# A nanobody against a bacterial HicA toxin

The starting design is a nanobody modelled against a strand-rich face of a bacterial HicA family toxin, from a type II toxin-antitoxin system. Every structure and effect on binding described here comes from prediction, not from laboratory measurement.

Target sequence: MSALRKLYERIKNNPNQVRFDELRKLLLRAGFKERQPGKGSSHYTYVKGGKLVTVPKHSKPVKAAYVKQVIKALEGELPDE

Starting nanobody: QVQLQESGGGLVQAGGSLRLSCAKSGRTSGTIAVGWFRQAPGKEREFVAAILWSDGYTNYADSVKGRFTILRDKGMNTAYLQMNSLEPEDTAVYYCAAIVLDPARATYKTFWGQGTQVTVSS

The two are predicted to dock like this:
Amino acid sequence: MSALRKLYERIKNNPNQVRFDELRKLLLRAGFKERQPGKGSSHYTYVKGGKLVTVPKHSKPVKAAYVKQVIKALEGELPDE
Amino acid sequence: QVQLQESGGGLVQAGGSLRLSCAKSGRTSGTIAVGWFRQAPGKEREFVAAILWSDGYTNYADSVKGRFTILRDKGMNTAYLQMNSLEPEDTAVYYCAAIVLDPARATYKTFWGQGTQVTVSS
């Protein structure tokens, strides 16, 4: 199991103490394109095909509701091995 | 909360063009993206195109790249889908969807329009 797959599984199993940089790493490595926040927002948006997620950078840790949405979006998007 | 109204559907011959509109009303602040999905009879709903509301970044399904263009007008709170070189396989109900952030609940929601029929005859 790759280090990236291990990170994904750890976060999936425990979404409460996740940092923005950990989610960003997963999303970028899965091929999502990062878009900067709009004016007046702290939320970075990640898109790939028909999938979209948004994650606040200033939340430490990232609230579990956002983490769970990222984990769902990454289903089927990570290399198997 | 957010209401979406599609318009512009109809009957068109293969090779023709249509422009769909999706007007957003209600509480529209916090809109992250607007997109179009379609569903043909007996098939699952499939992604067509999306546009990010803040910077205009676009994303398309492979089946429509080069033929469809998604646009937005932030001042009118409206997204458009320009559909060119239409084929019979494009026949479907087209649904507008808006993704709206609710930071107070640490969540976002998708709102759907009622759909508009596009029929492409050969």
């Amino acid at each position: 199991m790759s280090a990236l797959r291990k990170l994904y599984e750890r976060i999936k199993n425990n979404p409460n103490q996740v940092r923005f940089d950990e989610l960003r790493k997963l999303l970028l490595r899965a091929g999502f394109k990062e878009r900067q926040p709009g004016k007046g927002s702290s939320h970075y948006t990640y898109v790939k095909g028909g999938k979209l997620v948004t994650v606040p950078k200033h939340s430490k840790p990232v609230k579990a509701a956002y983490v769970k949405q990222v984990i769902k979006a990454l289903e089927g998007e990570l290399p198997d091995e | 909360q957010v209401q979406l109204q599609e318009s512009g559907g109809g009957l068109v011959q293969a090779g023709g063009s249509l422009r769909l509109s999706c007007a957003k009303s209600g509480r529209t602040s916090g809109t992250i993206a607007v997109g179009w999905f379609r569903q043909a009879p007996g098939k699952e709903r499939e992604f067509v195109a999306a546009i990010l509301w803040s910077d205009g970044y676009t994303n398309y399904a492979d089946s429509v790249k080069g033929r469809f263009t998604i646009l937005r007008d932030k001042g009118m709170n409206t997204a458009y889908l320009q559909m060119n070189s239409l084929e019979p396989e494009d026949t479907a109900v087209y649904y507008c969807a808006a993704i709206v952030l609710d930071p107070a609940r640490a969540t976002y929601k998708t709102f759907w329009g009622q759909g508009t029929q596009v029929t492409v005859s050969s």

Numbering is sequential along each chain, and swaps always refer to the nanobody. In CDR1, Ile32 rests on the toxin's Leu52 and Thr54. In CDR2, the nanobody's own Leu52 and Tyr57 lie against toxin Arg35, Asp55 forms a salt bridge with that arginine, and Asn59 hydrogen-bonds to the backbone of toxin Gly49. Framework Phe47 covers the toxin's Gly49–Gly50 loop, while CDR3 reaches across the strands to the helix carrying toxin Tyr66 and Gln69.

## Round 1

Ala106Val with Tyr108Met is predicted to leave binding about the same, so the starting design remains the current lead. Val106 gains a backbone hydrogen bond to toxin Tyr66 but loses toxin Lys63. Met108 trades the tyrosine's hydrogen bond to toxin Gln69 for contact with toxin Leu52 and Val53, and nanobody Leu101 leaves Tyr66. Gains and losses may simply cancel.

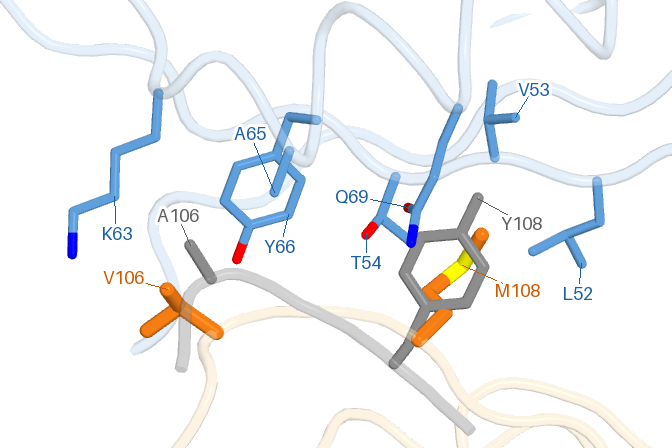
Tyr108Met and Ala106Val near toxin Leu52, Val53, Tyr66 and Gln69, with old side chains gray, new ones orange and toxin residues blue. These views use one predicted model apiece and draw its polar contacts as dashes; the description keeps to bonds found in a majority of the models.

## Round 2

Leu52Asn and Asp55Gly are predicted to impair binding severely, and the model cannot place the nanobody reliably. The leucine lay against toxin Arg35 and Thr45, and the aspartate paired with the arginine's charge. Losing both nonpolar cover and a salt bridge around one residue is a plausible cause.

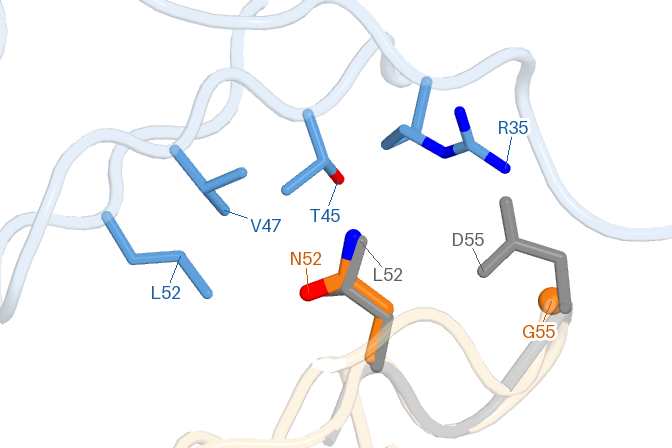
Leu52Asn and Asp55Gly, overlaid on the earlier pose, near toxin Arg35 and Thr45.

## Round 3

Leu52Asp with Ala106Met is also expected to impair binding greatly, leaving no trustworthy complex. An aspartate near toxin Arg35 might look attractive, but the leucine probably fills a sheltered space where a charge is costly. Methionine could also crowd toxin Lys63 and Tyr66, which the alanine touched.

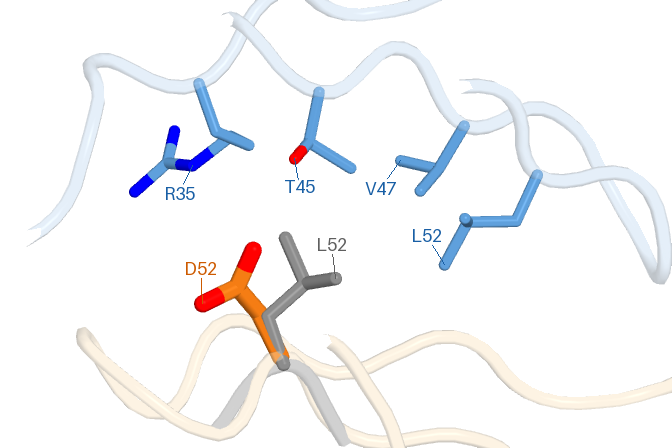
Leu52Asp, overlaid on the earlier pose, near toxin Arg35, Thr45 and Val47.

## Round 4

Ile99Arg plus Thr107Gln makes little difference to predicted binding, and neither is kept. Arg99 exchanges nonpolar contact with toxin Leu52 for a hydrogen bond to its backbone, while Gln107 loses the threonine's bond to toxin Gln69 and only grazes the helix. Toxin Val47 now meets nanobody Asn59 instead of Tyr57.

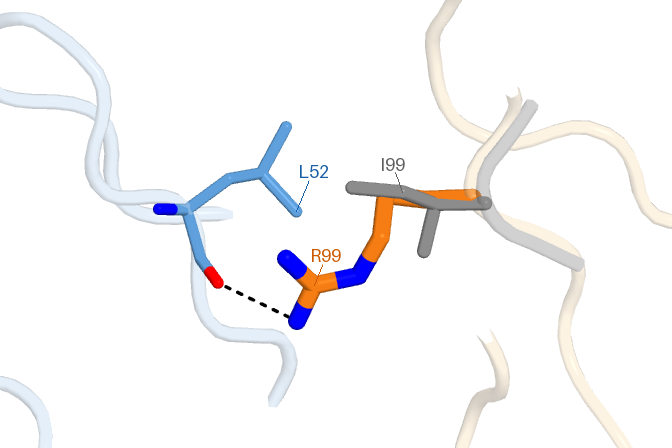
Ile99Arg beside toxin Leu52.

## Round 5

Ser54His and Tyr108Leu are predicted to improve binding, and this variant becomes the current lead. The serine hardly reached toxin Gly38, whereas His54 rests against it and hydrogen-bonds to the backbone of toxin Gln36. Leu108 gives up the tyrosine's contact with toxin Thr54 and settles on toxin Leu52 and Val53, a natural match for an aliphatic side chain. The backbones of nanobody residues 106 and 108 now bond to toxin Gln69. Either swap, or both, could supply the gain.

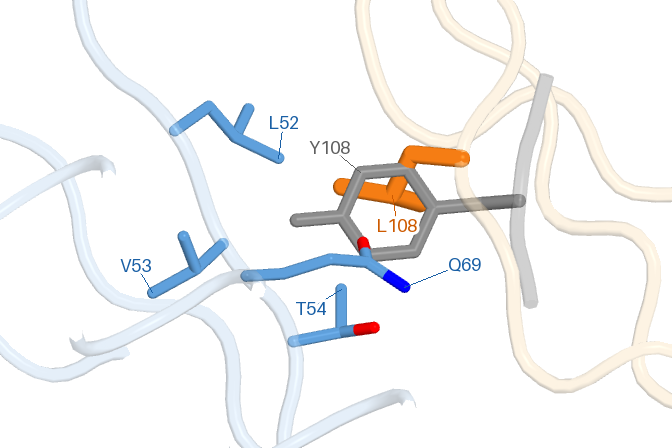
Tyr108Leu among toxin Leu52, Val53, Thr54 and Gln69.

## Round 6

Ile99Val with Thr107Gln is predicted to improve binding further, and both swaps join the current lead. The contacts do not explain why. Val99 only brushes toxin Leu52, which the isoleucine touched more fully, and Gln107 is as marginal at toxin Gln69 as the threonine had become.

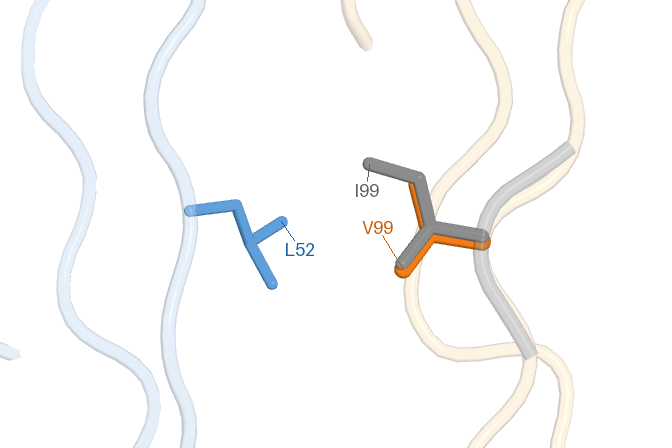
Ile99Val next to toxin Leu52.

## Round 7

Tyr57Trp and Asn59Gly are computed to impair binding sharply, with no dependable placement. In the current lead, Tyr57 lies across toxin Lys33, Arg35 and Val47, and Asn59 bonds to the backbone of toxin Gly49. Glycine has no side chain to make that bond, and tryptophan may be too broad for the tyrosine's place.

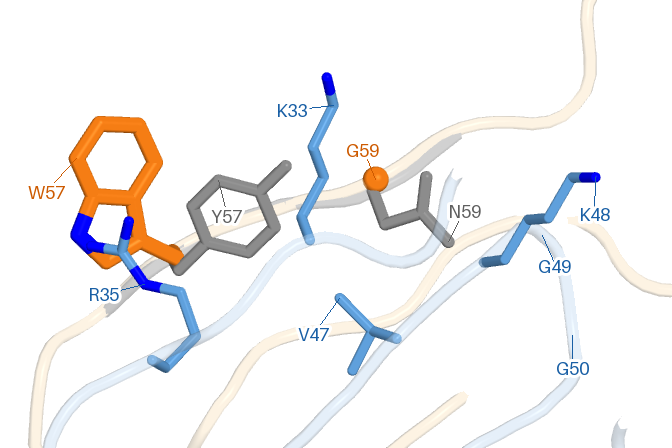
Tyr57Trp and Asn59Gly, overlaid on the earlier pose, near toxin Lys33, Arg35, Val47 and Gly49.

## Round 8

Asn59Tyr with Leu108Phe is predicted to impair binding heavily, and the docking becomes uncertain. Tyrosine can donate a hydrogen bond, but probably reaches too far to replace the asparagine's link to toxin Gly49. Phenylalanine also adds bulk where the leucine met toxin Leu52 and Val53.

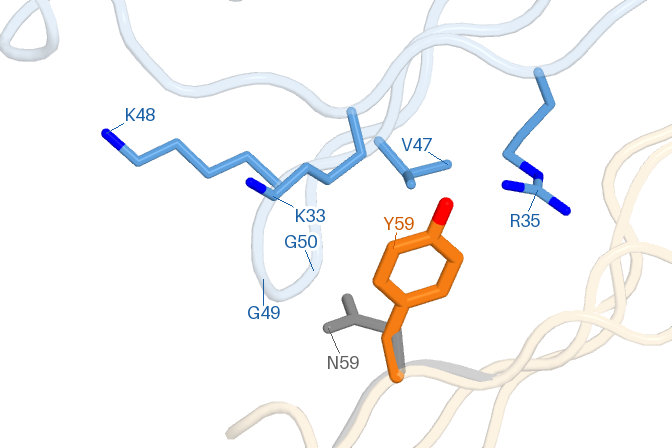
Asn59Tyr, overlaid on the earlier pose, near toxin Val47, Gly49 and Gly50.

## Round 9

Ile32Leu and Asn59Leu should, by prediction, greatly impair binding, and no credible complex emerges. Leucine is close to asparagine in size but cannot hydrogen-bond through its side chain to toxin Gly49, which hints that size alone is insufficient. The other swap moves a branch point against toxin Leu52 and Thr54 and may contribute.

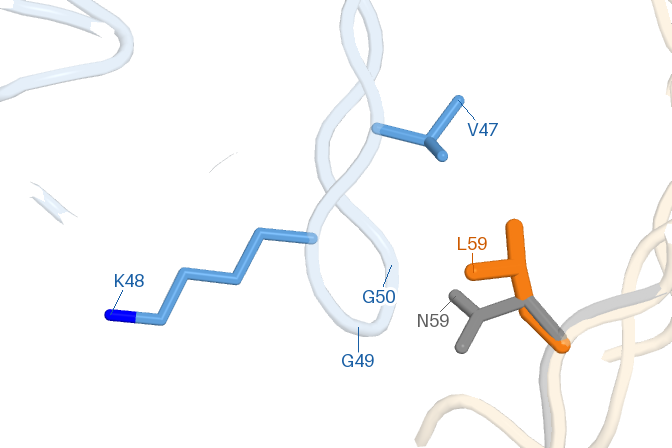
Asn59Leu, overlaid on the earlier pose, facing toxin residues Val47 to Gly50.

## Round 10

With Asn59Ile and Leu101Ala, predicted binding is badly impaired and the arrangement is unresolved. Isoleucine offers only hydrocarbon to the backbone of toxin Gly49, while alanine is probably too short to keep the leucine's contact with toxin His43.

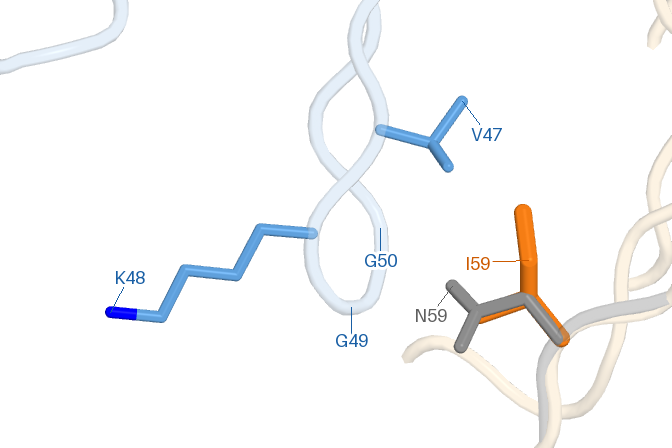
Asn59Ile, overlaid on the earlier pose, near toxin Lys48 and Gly49.

## Round 11

Leu52Phe with Asn59Thr is predicted to impair binding markedly, again without a reliable fit. Phenylalanine stays nonpolar but may overfill the space by toxin Arg35 and Thr45. Threonine stays polar but may fall short of toxin Gly49.

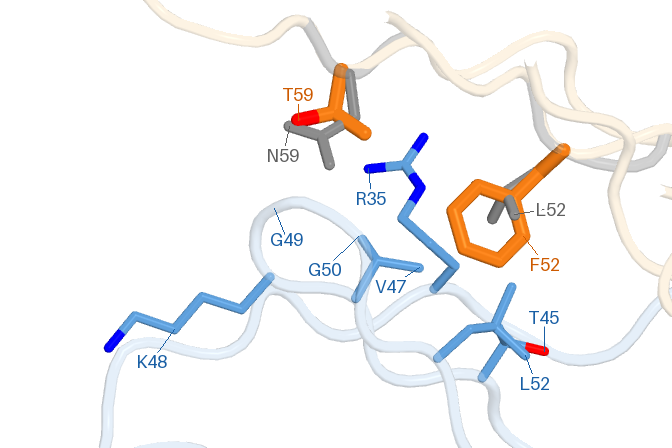
Leu52Phe and Asn59Thr, overlaid on the earlier pose, near toxin Arg35, Thr45 and Gly49.

## Round 12

Tyr57Phe and Leu108Phe are predicted to impair binding, though less drastically, and the current lead stands. Phe57 keeps toxin Arg35 and Val47 but loses Lys33. Phe108 shifts from toxin Leu52 toward Thr54 and Gln69, retaining Val53 and its backbone bond. New contacts from nanobody Leu101 and Ala106 to toxin Tyr66 and Lys63 evidently do not compensate. Because Phe108 still permits a defined complex here, Asn59Tyr looks the likelier cause of the collapse in round 8.

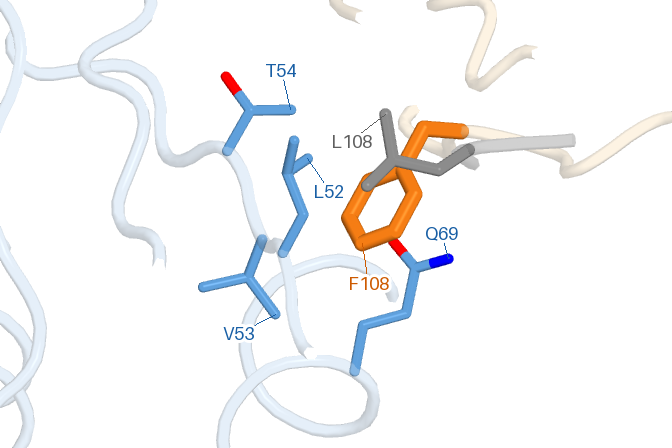
Leu108Phe among toxin Leu52, Val53, Thr54 and Gln69.

## Round 13

Leu52Asn with Val99Trp is expected to impair binding severely, and the model settles on no clear orientation. Tryptophan is a large replacement for a valine that scarcely met toxin Leu52. Still, Leu52Asn recurs from round 2, now with Asp55 retained, which casts suspicion on losing the leucine against toxin Arg35 and Thr45.

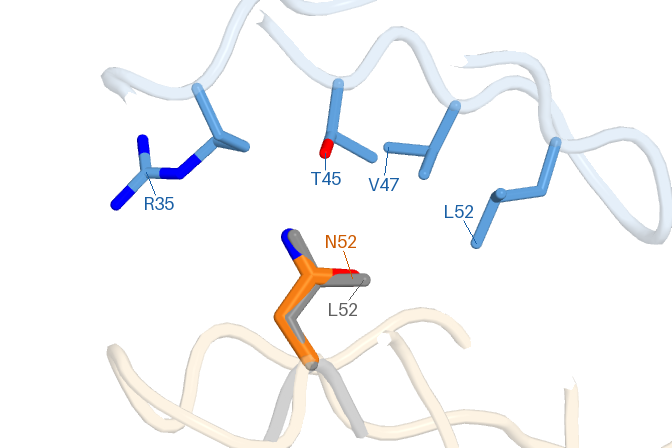
Leu52Asn, overlaid on the earlier pose, by toxin Arg35 and Thr45.

## Round 14

Asn59Lys and Leu108Ile are predicted to impair binding steeply, leaving the placement in doubt. Lysine is longer than the asparagine that bonded to toxin Gly49 and brings positive charge toward an already basic surface. Isoleucine's branching might also fit toxin Leu52 and Val53 less well.

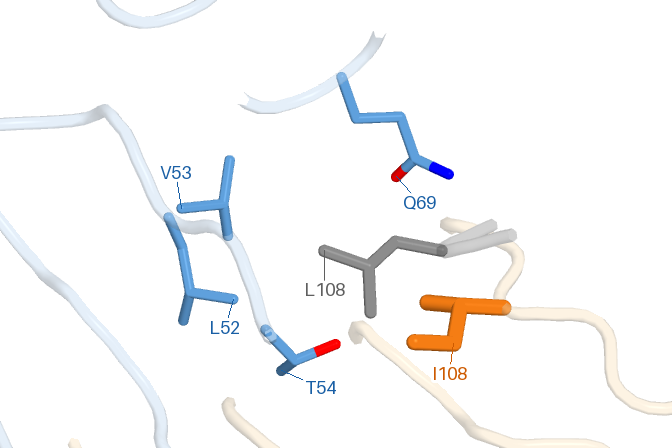
Leu108Ile, overlaid on the earlier pose, near toxin Leu52, Val53 and Gln69.

## Round 15

For Ile32Leu with Asp55Tyr, the prediction is greatly impaired binding and no convincing complex. Tyrosine cannot form the salt bridge with toxin Arg35. However, Ile32Leu also featured in round 9, so a poorer fit against toxin Leu52 and Thr54 remains possible.

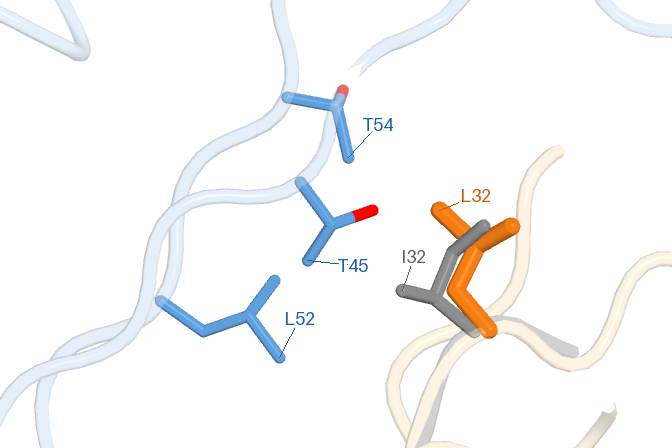
Ile32Leu, overlaid on the earlier pose, near toxin Thr45, Leu52 and Thr54.

## Round 16

Leu52Asp and Leu108Thr are predicted to impair binding drastically, and the nanobody cannot be positioned with confidence. Both replace a leucine with something smaller and more polar, probably weakening nonpolar contact at toxin Arg35 and Thr45 on one side and toxin Leu52 and Val53 on the other.

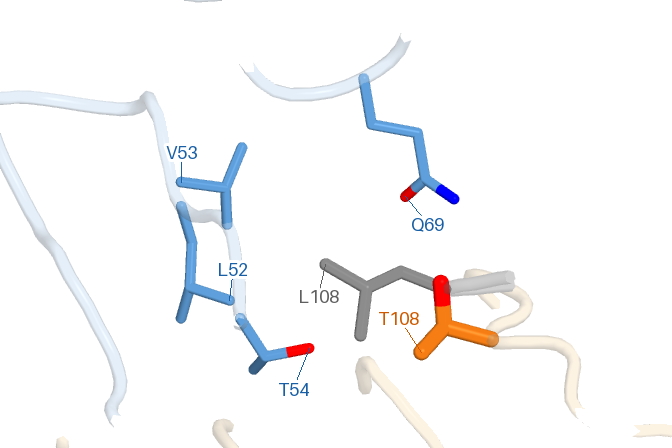
Leu108Thr, overlaid on the earlier pose, by toxin Leu52, Val53 and Thr54.

## Round 17

Val99Tyr with Pro103Tyr is predicted to improve binding, and both swaps are kept. Where valine made only glancing contact, Tyr99 lies on toxin Leu52 and hydrogen-bonds to the backbone of toxin Gly50, a combination suited to a ring tipped with a hydroxyl. Tyr103 meets toxin His43, whereas the proline merely skimmed toxin Tyr66.

The neighbours adjust as well. Nanobody Ile32 moves from toxin Leu52 to Thr45, framework Phe37 reaches toxin Gly50, and toxin Val47 passes from nanobody Tyr57 to Asn59. The gain cannot be assigned to either tyrosine alone.

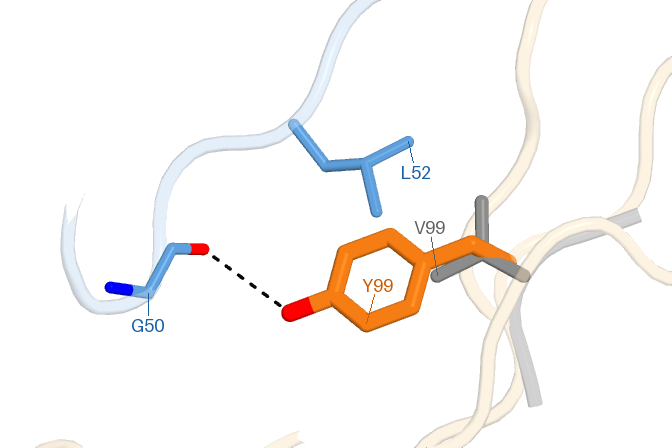
Val99Tyr beside toxin Gly50 and Leu52.

## The final design

The round 17 variant is the best overall, with a confidently modelled interface and far better predicted binding than the start. It carries Ser54His, Ile99Tyr, Pro103Tyr, Thr107Gln and Tyr108Leu.

Final nanobody: QVQLQESGGGLVQAGGSLRLSCAKSGRTSGTIAVGWFRQAPGKEREFVAAILWHDGYTNYADSVKGRFTILRDKGMNTAYLQMNSLEPEDTAVYYCAAYVLDYARAQLKTFWGQGTQVTVSS

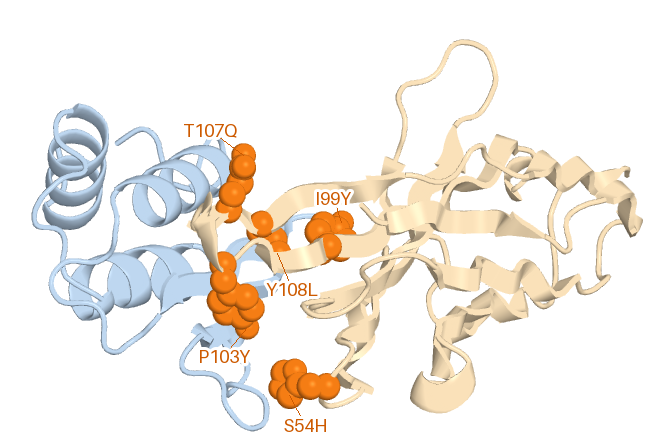
The final complex, with the toxin pale blue, the nanobody pale orange and side chains that differ from the start as orange spheres.

## What this target wants

The predictions favor a conserved CDR2 core: leucine at nanobody position 52 against toxin Arg35, Thr45 and Val47, aspartate at 55 to pair with Arg35, tyrosine at 57 across toxin Lys33 and Arg35, and asparagine at 59 for the backbone of toxin Gly49. Every variant that changes position 52, 55 or 59 loses a reliable fit, although each carries a second swap.

Around that core, they favor side chains that both cover the surface and bond to exposed backbone, namely histidine at 54 for the toxin's Gln36–Gly38 loop and tyrosine at 99 for toxin Gly50 and Leu52. Leucine at 108 suits the toxin's Leu52–Thr54 strand, and Leu101 and Tyr103 supply ample side chains for toxin His43. Nanobody Ile32, Ala106 and the framework phenylalanines complete the interface, while Gln107 has no clear role.

The changes to avoid, on these predictions, are polar or bulkier residues at nanobody position 52, loss of the negative charge at 55 and any replacement of Asn59. Even conservative swaps at 32, 57 and 108 call for caution.